Mutating a nanobody against a Devosia DUF3828 protein

The target was the DUF3828 domain-containing protein from Devosia sp.

Target sequence: MRPVITTILFSTLCLPAAAQPVTLTPQQVGQIFCIARLGNDMAPVGGLLTADLAATISAAEARNEEVRRGHPDEKPPLGDGIPWQAFPDYADQCEAGKVTFMMDEARVALDYAFTTYPDAGFTDTLSLRLVEDPLGTRVWRIDDIAYANGANLRAALASAFLD

Starting nanobody, numbered sequentially along the chain: QVQLVESGGGLVQAGGSLRLSCAASGSISDDYQMGWYRQAPGKQRELVATIGFGGILNYADSVKGRFTISRDNAKNTVYLQMNSLKPEDTAVYYCRHLLRRRGGLEEYWGQGTQVTVSS

Structure prediction before any mutation:
């Protein structure tokens, strides 16, 4: 008399993993920033700003336009636009460099160079914050730019309309 | 345009000091960078020290702690204080300005001043 052993095969259901949101690293944010600077088109950066910085820039642009409309024969306080870098003209190279992390903050070096004068480059720094997007995803966003000369974007925007 | 006039070179004993001056004349627009370069016989010209916009300093490793670059904006003059001089510092020293211009940076050089360090 042999006992019949019924082997029940339990198949582990391998459910498809939910699609993970694609997020950018601080390095990748810096790379996109460099691409925008070299291409003279900041549209790709617009979605990479903190909500507060985006609002600050939008308000500064609106006020610059109002001053321009009121004084059409004069250059407005922001002149040719938002000061995205310490030396806005003439660099023909930009690379995202060293990244430094501290809690919910990151700093990304932006190494600008001149092909004709390789010893004359300068480095700005993106200040990033880790923030929550509308879907609850933690994402890196640009909150300020520290210029090579010690000034910064937020201070430049705040001071442009003072007199 | 801009002309650069160097002075302060000469012969000095090892361990001695010299102060080079570079006075700029002509149109004074936005400076980007001012600095000192040197060229020894049979060698390429090399950076010694620069002072850039916002006062950013850069020194060659071979001169750090011995040389000091500074500027006097009222006189449009950049200085190189050279202390603890070595025979290896013997070279022609050139001043260079990079100035902001429409279309980019423009480069200006002085005529050079000889520094000779005897042992």
């Amino acid at each position: 008399m042999r006992p019949v052993i019924t082997t029940i095969l339990f198949s582990t259901l391998c459910l498809p993993a939910a699609a993970q949101p694609v997020t950018l690293t601080p390095q990748q944010v810096g790379q996109i920033f460099c691409i925008a600077r070299l291409g003279n088109d900041m549209a790709p950066v617009g979605g990479l700003l903190t909500a507060d910085l985006a609002a600050t820039i939008s308000a500064a642009e609106a006020r610059n336009e109002e001053v321009r409309r009121g004084h059409p024969d004069e250059k407005p306080p922001l002149g040719d636009g938002i000061p995205w870098q310490a030396f806005p003209d003439y660099a023909d190279q930009c690379e995202a460099g060293k990244v430094t992390f501290m809690m919910d903050e990151a700093r990304v070096a932006l190494d600008y160079a001149f092909t004709t004068y390789p010893d004359a480059g300068f480095t700005d720094t993106l200040s990033l914050r880790l923030v929550e997007d509308p879907l609850g995803t933690r994402v890196w966003r640009i909150d300020d730019i520290a210029y090579a000369n010690g000034a910064n974007l937020r201070a430049a925007l705040a001071s442009a309309f003072l007199d | 345009q801009v002309q650069l006039v160097e002075s302060g070179g000469g012969l000095v004993q090892a361990g001695g000091s010299l102060r080079l001056s570079c006075a700029a004349s002509g149109s004074i627009s936005d400076d980007y960078q001012m600095g000192w370069y040197r060229q020894a016989p049979g060698k390429q010209r090399e950076l010694v020290a620069t002072i850039g916009f916002g006062g950013i300093l850069n020194y060659a490793d071979s001169v750090k702690g011995r040389f000091t670059i500074s500027r006097d904006n009222a006189k449009n003059t950049v200085y190189l204080q050279m202390n603890s001089l070595k025979p290896e510092d013997t070279a022609v020293y050139y001043c260079r300005h990079l100035l902001r211009r429409r279309g980019g940076l423009e480069e200006y050089w002085g005529q050079g001043t000889q520094v000779t360090v005897s042992s």

All structures and effects on binding were computed, so they are plausible estimates and not measurements.

The first variant carried G52N and G54A in the binder's CDR2, where Gly52 had no steady contact and Gly54 grazed target Asn149. It was predicted to stabilize the complex and became the running best. Ala54 packed against target Ala148 and Asn149, and Asn52 brushed target Gly121, although binder Ile56 lost its contact with Ala148. The added methyl group may have filled a small gap.

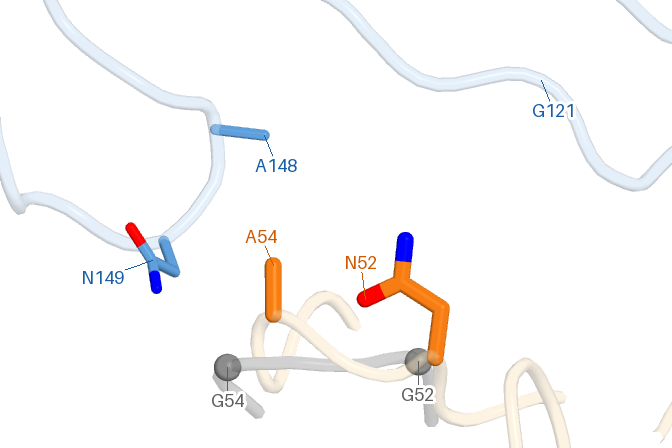
G52N and G54A near target Gly121, Ala148 and Asn149, with old side chains gray, new ones orange and target residues blue. Here and below, any dashes link polar atoms that lie close in one sampled model; some don't hold up in repeat predictions, and the text doesn't count them.

Next came F53L and L98Q. Binder Phe53 had rested against target Ala86, Phe87 and Phe122, and Leu98 in CDR3 against target Tyr117. The variant underperformed badly in silico and was dropped. No reliable bound arrangement emerged, perhaps because a smaller side chain and a polar one covered these hydrophobic surfaces poorly.

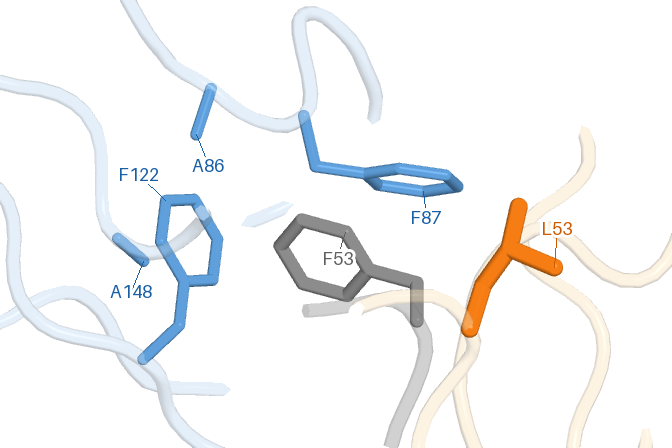
F53L overlaid on the earlier pose, with target Ala86, Phe87 and Phe122.

R100K and E107D altered CDR3, where Arg100 lay against target Phe87 and formed a salt bridge with Asp89, and Glu107 touched target Tyr117. The pair was predicted to be damaging and was not kept. Lys100 contacted target Phe87 and Tyr90 but lacked the salt bridge, while Asp107 still met Tyr117. The missing charge pair was a likely cause.

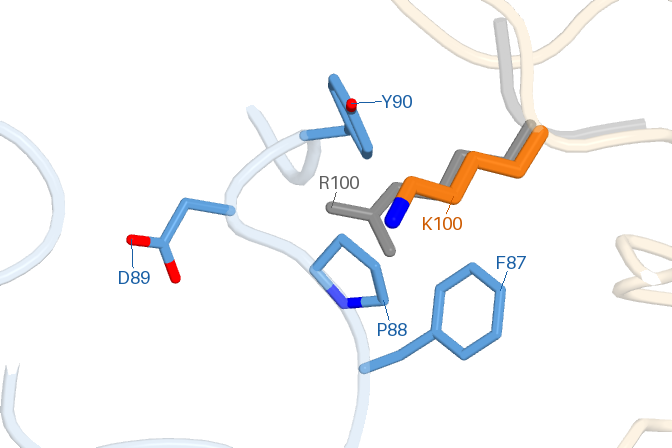
R100K beside target Phe87, Asp89 and Tyr90.

Y32W was paired with R96P. Tyr32 in CDR1 had contacted target Phe87, Phe114, Ala120 and Phe122 and hydrogen-bonded to the Ala120 backbone, while binder Arg96 formed a salt bridge with target Asp119. The mutations were predicted to destabilize the complex severely and were discarded. Binding could not be modelled with confidence. Proline cannot form a salt bridge, and tryptophan is bulkier than tyrosine and lacks its hydroxyl, so either could have been responsible.

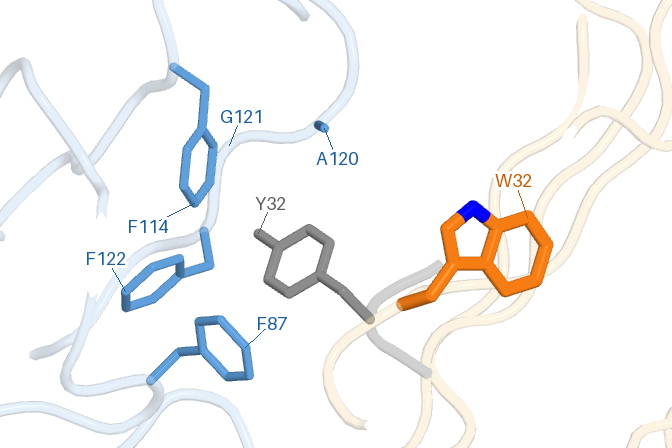
Y32W overlaid on the earlier pose, with target Phe87, Phe114, Ala120 and Phe122.

Another variant combined F53I, R96K and L105M. These replaced the binder's ring on target Ala86, Phe87 and Phe122, its salt bridge partner for Asp119, and its leucine on Phe87, Phe114 and Tyr117. The set was predicted to be highly damaging, and the running best stood. Without a dependable model of the complex the cause stayed unclear, though even conservative swaps alter shape and reach.

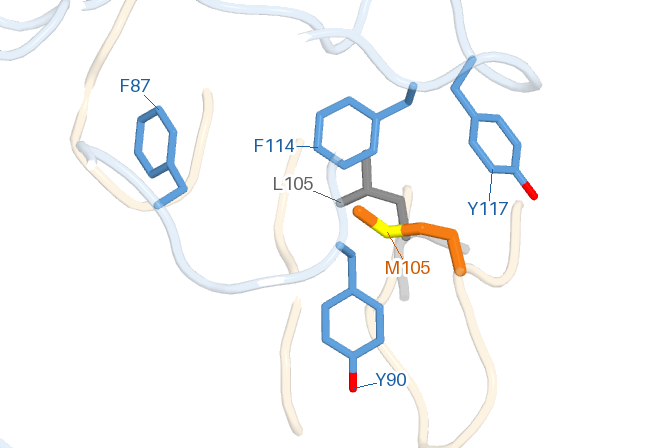
L105M with target Phe87, Tyr90, Phe114 and Tyr117.

M34V and L105F followed. Binder Met34 had no steady contact, whereas Leu105 sat against target Phe87, Phe114 and Tyr117. This variant outperformed the running best in silico and replaced it. Phe105 kept those partners and added target Tyr90, while Val34 stayed off the interface. Elsewhere, binder Tyr37 packed against target Asp119, binder Ile56 regained Ala148, and the backbone of binder Arg101 hydrogen-bonded to Tyr90. A ring probably suited this aromatic cluster, though Val34 may have helped indirectly.

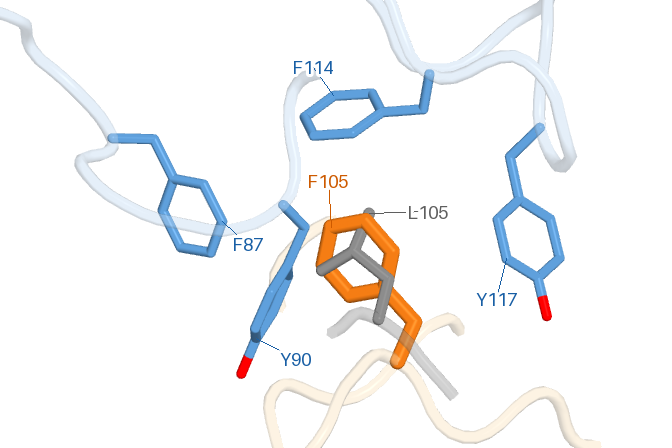
L105F among target Phe87, Tyr90, Phe114 and Tyr117.

R101P and F105R changed the binder residue whose backbone bonded to target Tyr90 and the ring lying in the aromatic cluster. They were predicted to destabilize the complex greatly and were rejected. The nanobody's placement became uncertain. Proline restricts the backbone and lacks an amide hydrogen, and arginine presumably brought an unfavorable charge to a largely nonpolar patch.

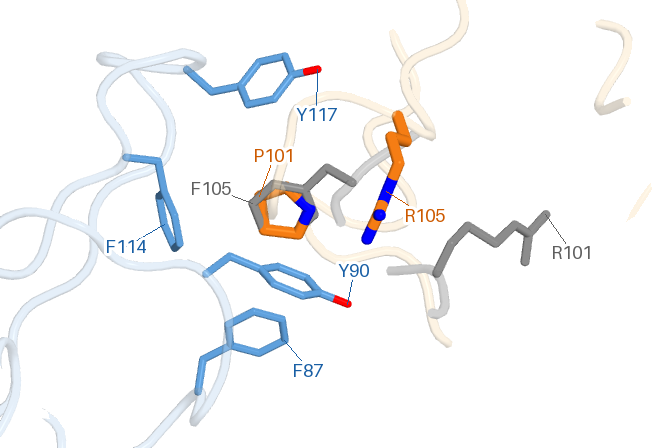
R101P and F105R overlaid on the earlier pose, with target Phe87, Tyr90, Phe114 and Tyr117.

Y32E came with A54V. Binder Tyr32 had been touching target Phe87, Phe114 and Ala120, and binder Ala54 target Ala148 and Asn149. In silico the variant underperformed by a wide margin and was set aside. It gave no trustworthy binding geometry. Glutamate likely made a poor neighbor for the phenylalanines, and valine may have crowded the alanine's site.

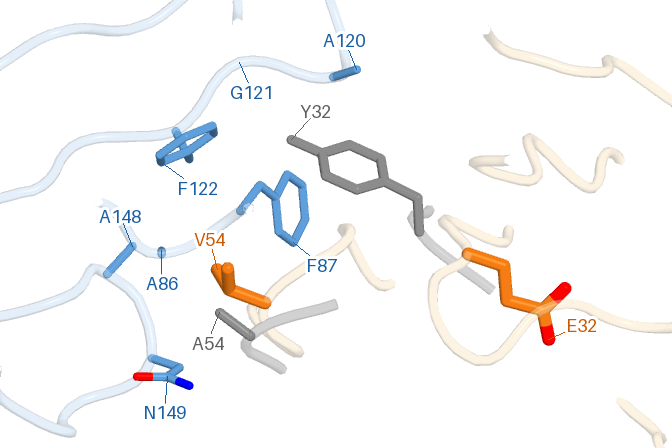
Y32E and A54V with target Phe87, Ala120, Ala148 and Asn149.

D31I, G55D and R102L involved binder Asp31 and Gly55, neither in steady contact, and Arg102, which skimmed target Tyr90. The mutations were predicted to be tolerated, with essentially no change, and were not carried forward. The new side chains remained just as peripheral, which probably explained the result. Binder Gln33 gained a hydrogen bond to the backbone of target Asp119, while binder Ile56 lost its packing against Ala148.

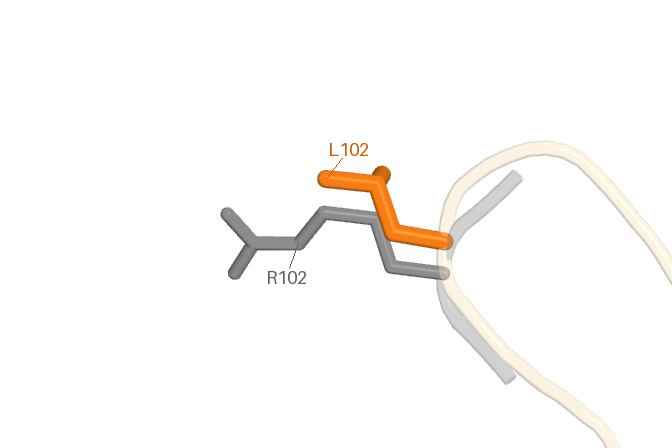
R102L, with no target residue close enough to be drawn.

F53Y and R96H returned to the binder's ring on target Ala86, Phe87 and Phe122 and its salt bridge to Asp119. Predicted to be very damaging, they left the running best unchanged. No convincing complex was modelled. The extra hydroxyl may have been hard to bury, and histidine, shorter and mostly neutral, was probably a weak substitute for arginine.

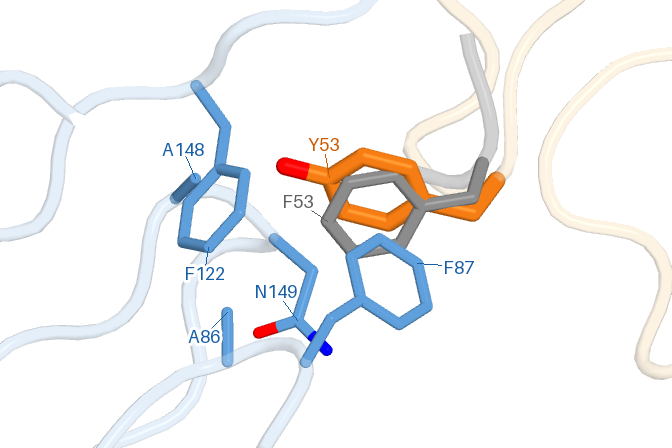
F53Y beside target Ala86, Phe87 and Phe122.

N52L and L98V replaced binder Asn52, lightly touching target Gly121, and binder Leu98, resting on target Tyr117. The variant strongly underperformed in silico and was dropped. Its contacts could not be assigned reliably. Valine may have been too short to reach Tyr117, or leucine may have disturbed CDR2.

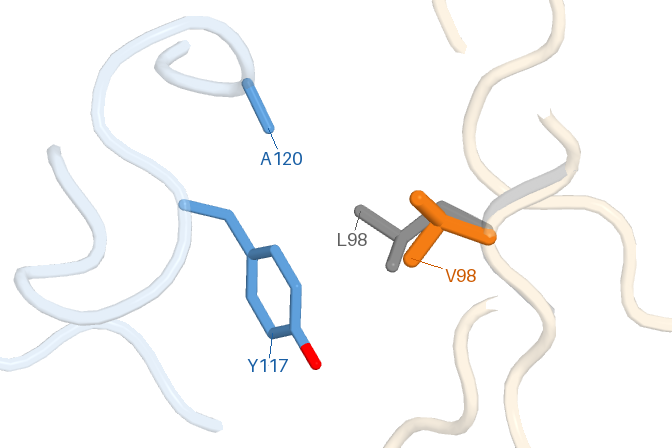
L98V overlaid on the earlier pose, with target Tyr117 and Ala120.

Q33L was combined with two reversions, A54G and F105L. Binder Gln33 had contacted target Ala120, Ala54 the target's Ala148 and Asn149, and Phe105 its aromatic cluster. The combination was predicted to destabilize the complex markedly and was not kept. Leu33 reached target Asp119 as well as Ala120, but Gly54 only grazed Asn149, Leu105 missed Tyr90, and binder Ile56 left Ala148. The lost packing apparently outweighed any gain.

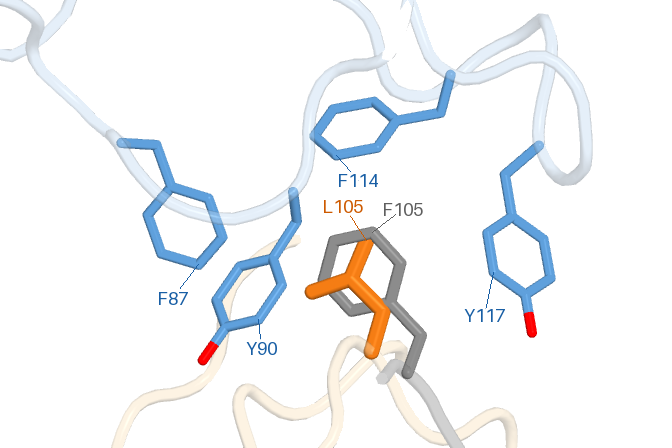
F105L among target Phe87, Tyr90, Phe114 and Tyr117.

D31I, Q33M and I56T were then applied. Binder Asp31 had no steady partner, Gln33 lay on target Ala120, and Ile56 on target Ala148. The set was predicted to be advantageous and became the running best. Met33 packed against target Asp119 and Ala120, Thr56 only brushed Ala148, and Ile31 made no steady contact. Flexible methionine plausibly fitted along this target loop, but its contribution was not isolated.

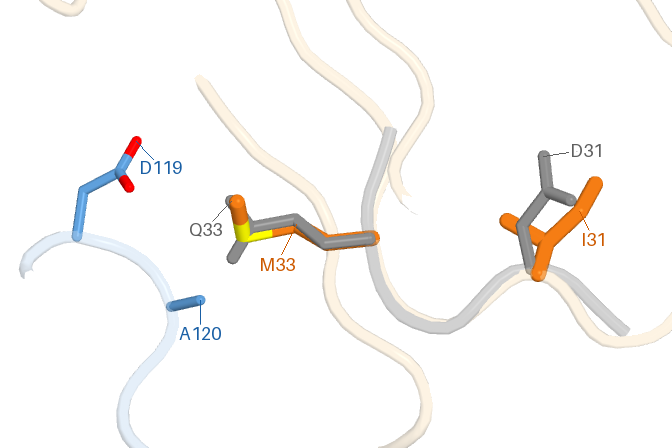
Q33M and D31I with target Asp119 and Ala120.

T56R, R96Q and G104L affected the binder's light contact with target Ala148, its salt bridge with Asp119 and its glancing contact with Tyr90, respectively. They were predicted to be severely damaging and were discarded. None of the new residues held a steady contact, and binder Arg100 stopped packing against target Tyr90. Losing the charge opposite Asp119 was probably the main cost.

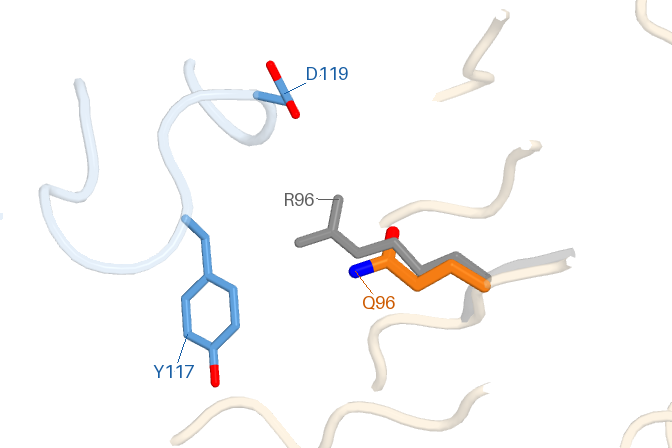
R96Q near target Tyr117 and Asp119.

S29F accompanied the reversions N52G and A54G. Binder Ser29 had no steady contact, Asn52 skimmed target Gly121 and Phe122, and Ala54 sat against target Ala148 and Asn149. The variant underperformed in silico, and the running best stood. Phe29 and Gly52 found no steady partners, Gly54 made only faint contact, and binder Tyr37 lost its packing against target Asp119. The glycines may have loosened the fit of CDR2.

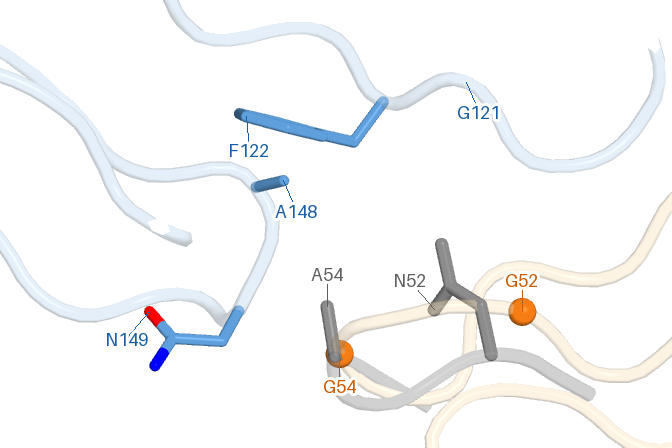
N52G and A54G with target Gly121, Phe122, Ala148 and Asn149.

The best design overall carried D31I, Q33M, M34V, G52N, G54A, I56T and L105F. It far outperformed the starting nanobody in silico, and its interface was predicted with confidence.

Final sequence: QVQLVESGGGLVQAGGSLRLSCAASGSISDIYMVGWYRQAPGKQRELVATINFAGTLNYADSVKGRFTISRDNAKNTVYLQMNSLKPEDTAVYYCRHLLRRRGGFEEYWGQGTQVTVSS

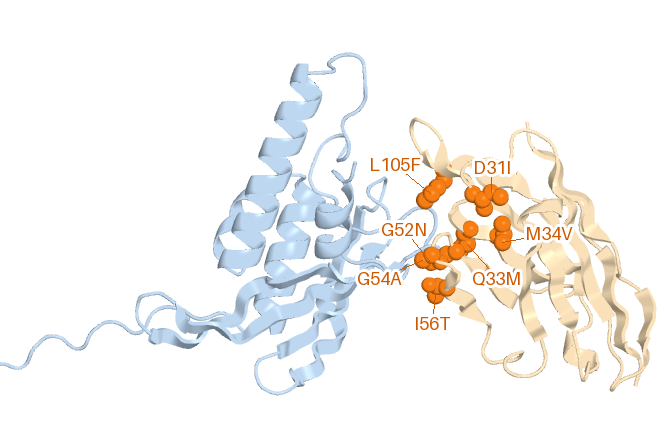
The final complex, with the target pale blue, the binder pale orange and side chains that differ from the start as orange spheres.

The predictions favored a binder that covered the target's aromatic loop residues with rings: Tyr32 on Phe87 and Phe114, with a hydrogen bond to the Ala120 backbone, Phe53 on Ala86, Phe87 and Phe122, and Phe105 on Phe87, Tyr90, Phe114 and Tyr117. They also favored arginines at binder positions 96 and 100, paired with target Asp119 and Asp89. Around these, binder Leu98 and Glu107 met target Tyr117, binder Met33, Tyr37 and Leu47 surrounded target Asp119, and the binder's small Ala54 fitted against target Ala148 and Asn149.

Because mutations always came in groups, each preference remained an inference. The predictions argued against replacing binder Tyr32, Phe53, Arg96, Leu98 or Arg100, even with similar residues, against putting a charge into the aromatic cluster, and against glycine or valine in place of binder Ala54.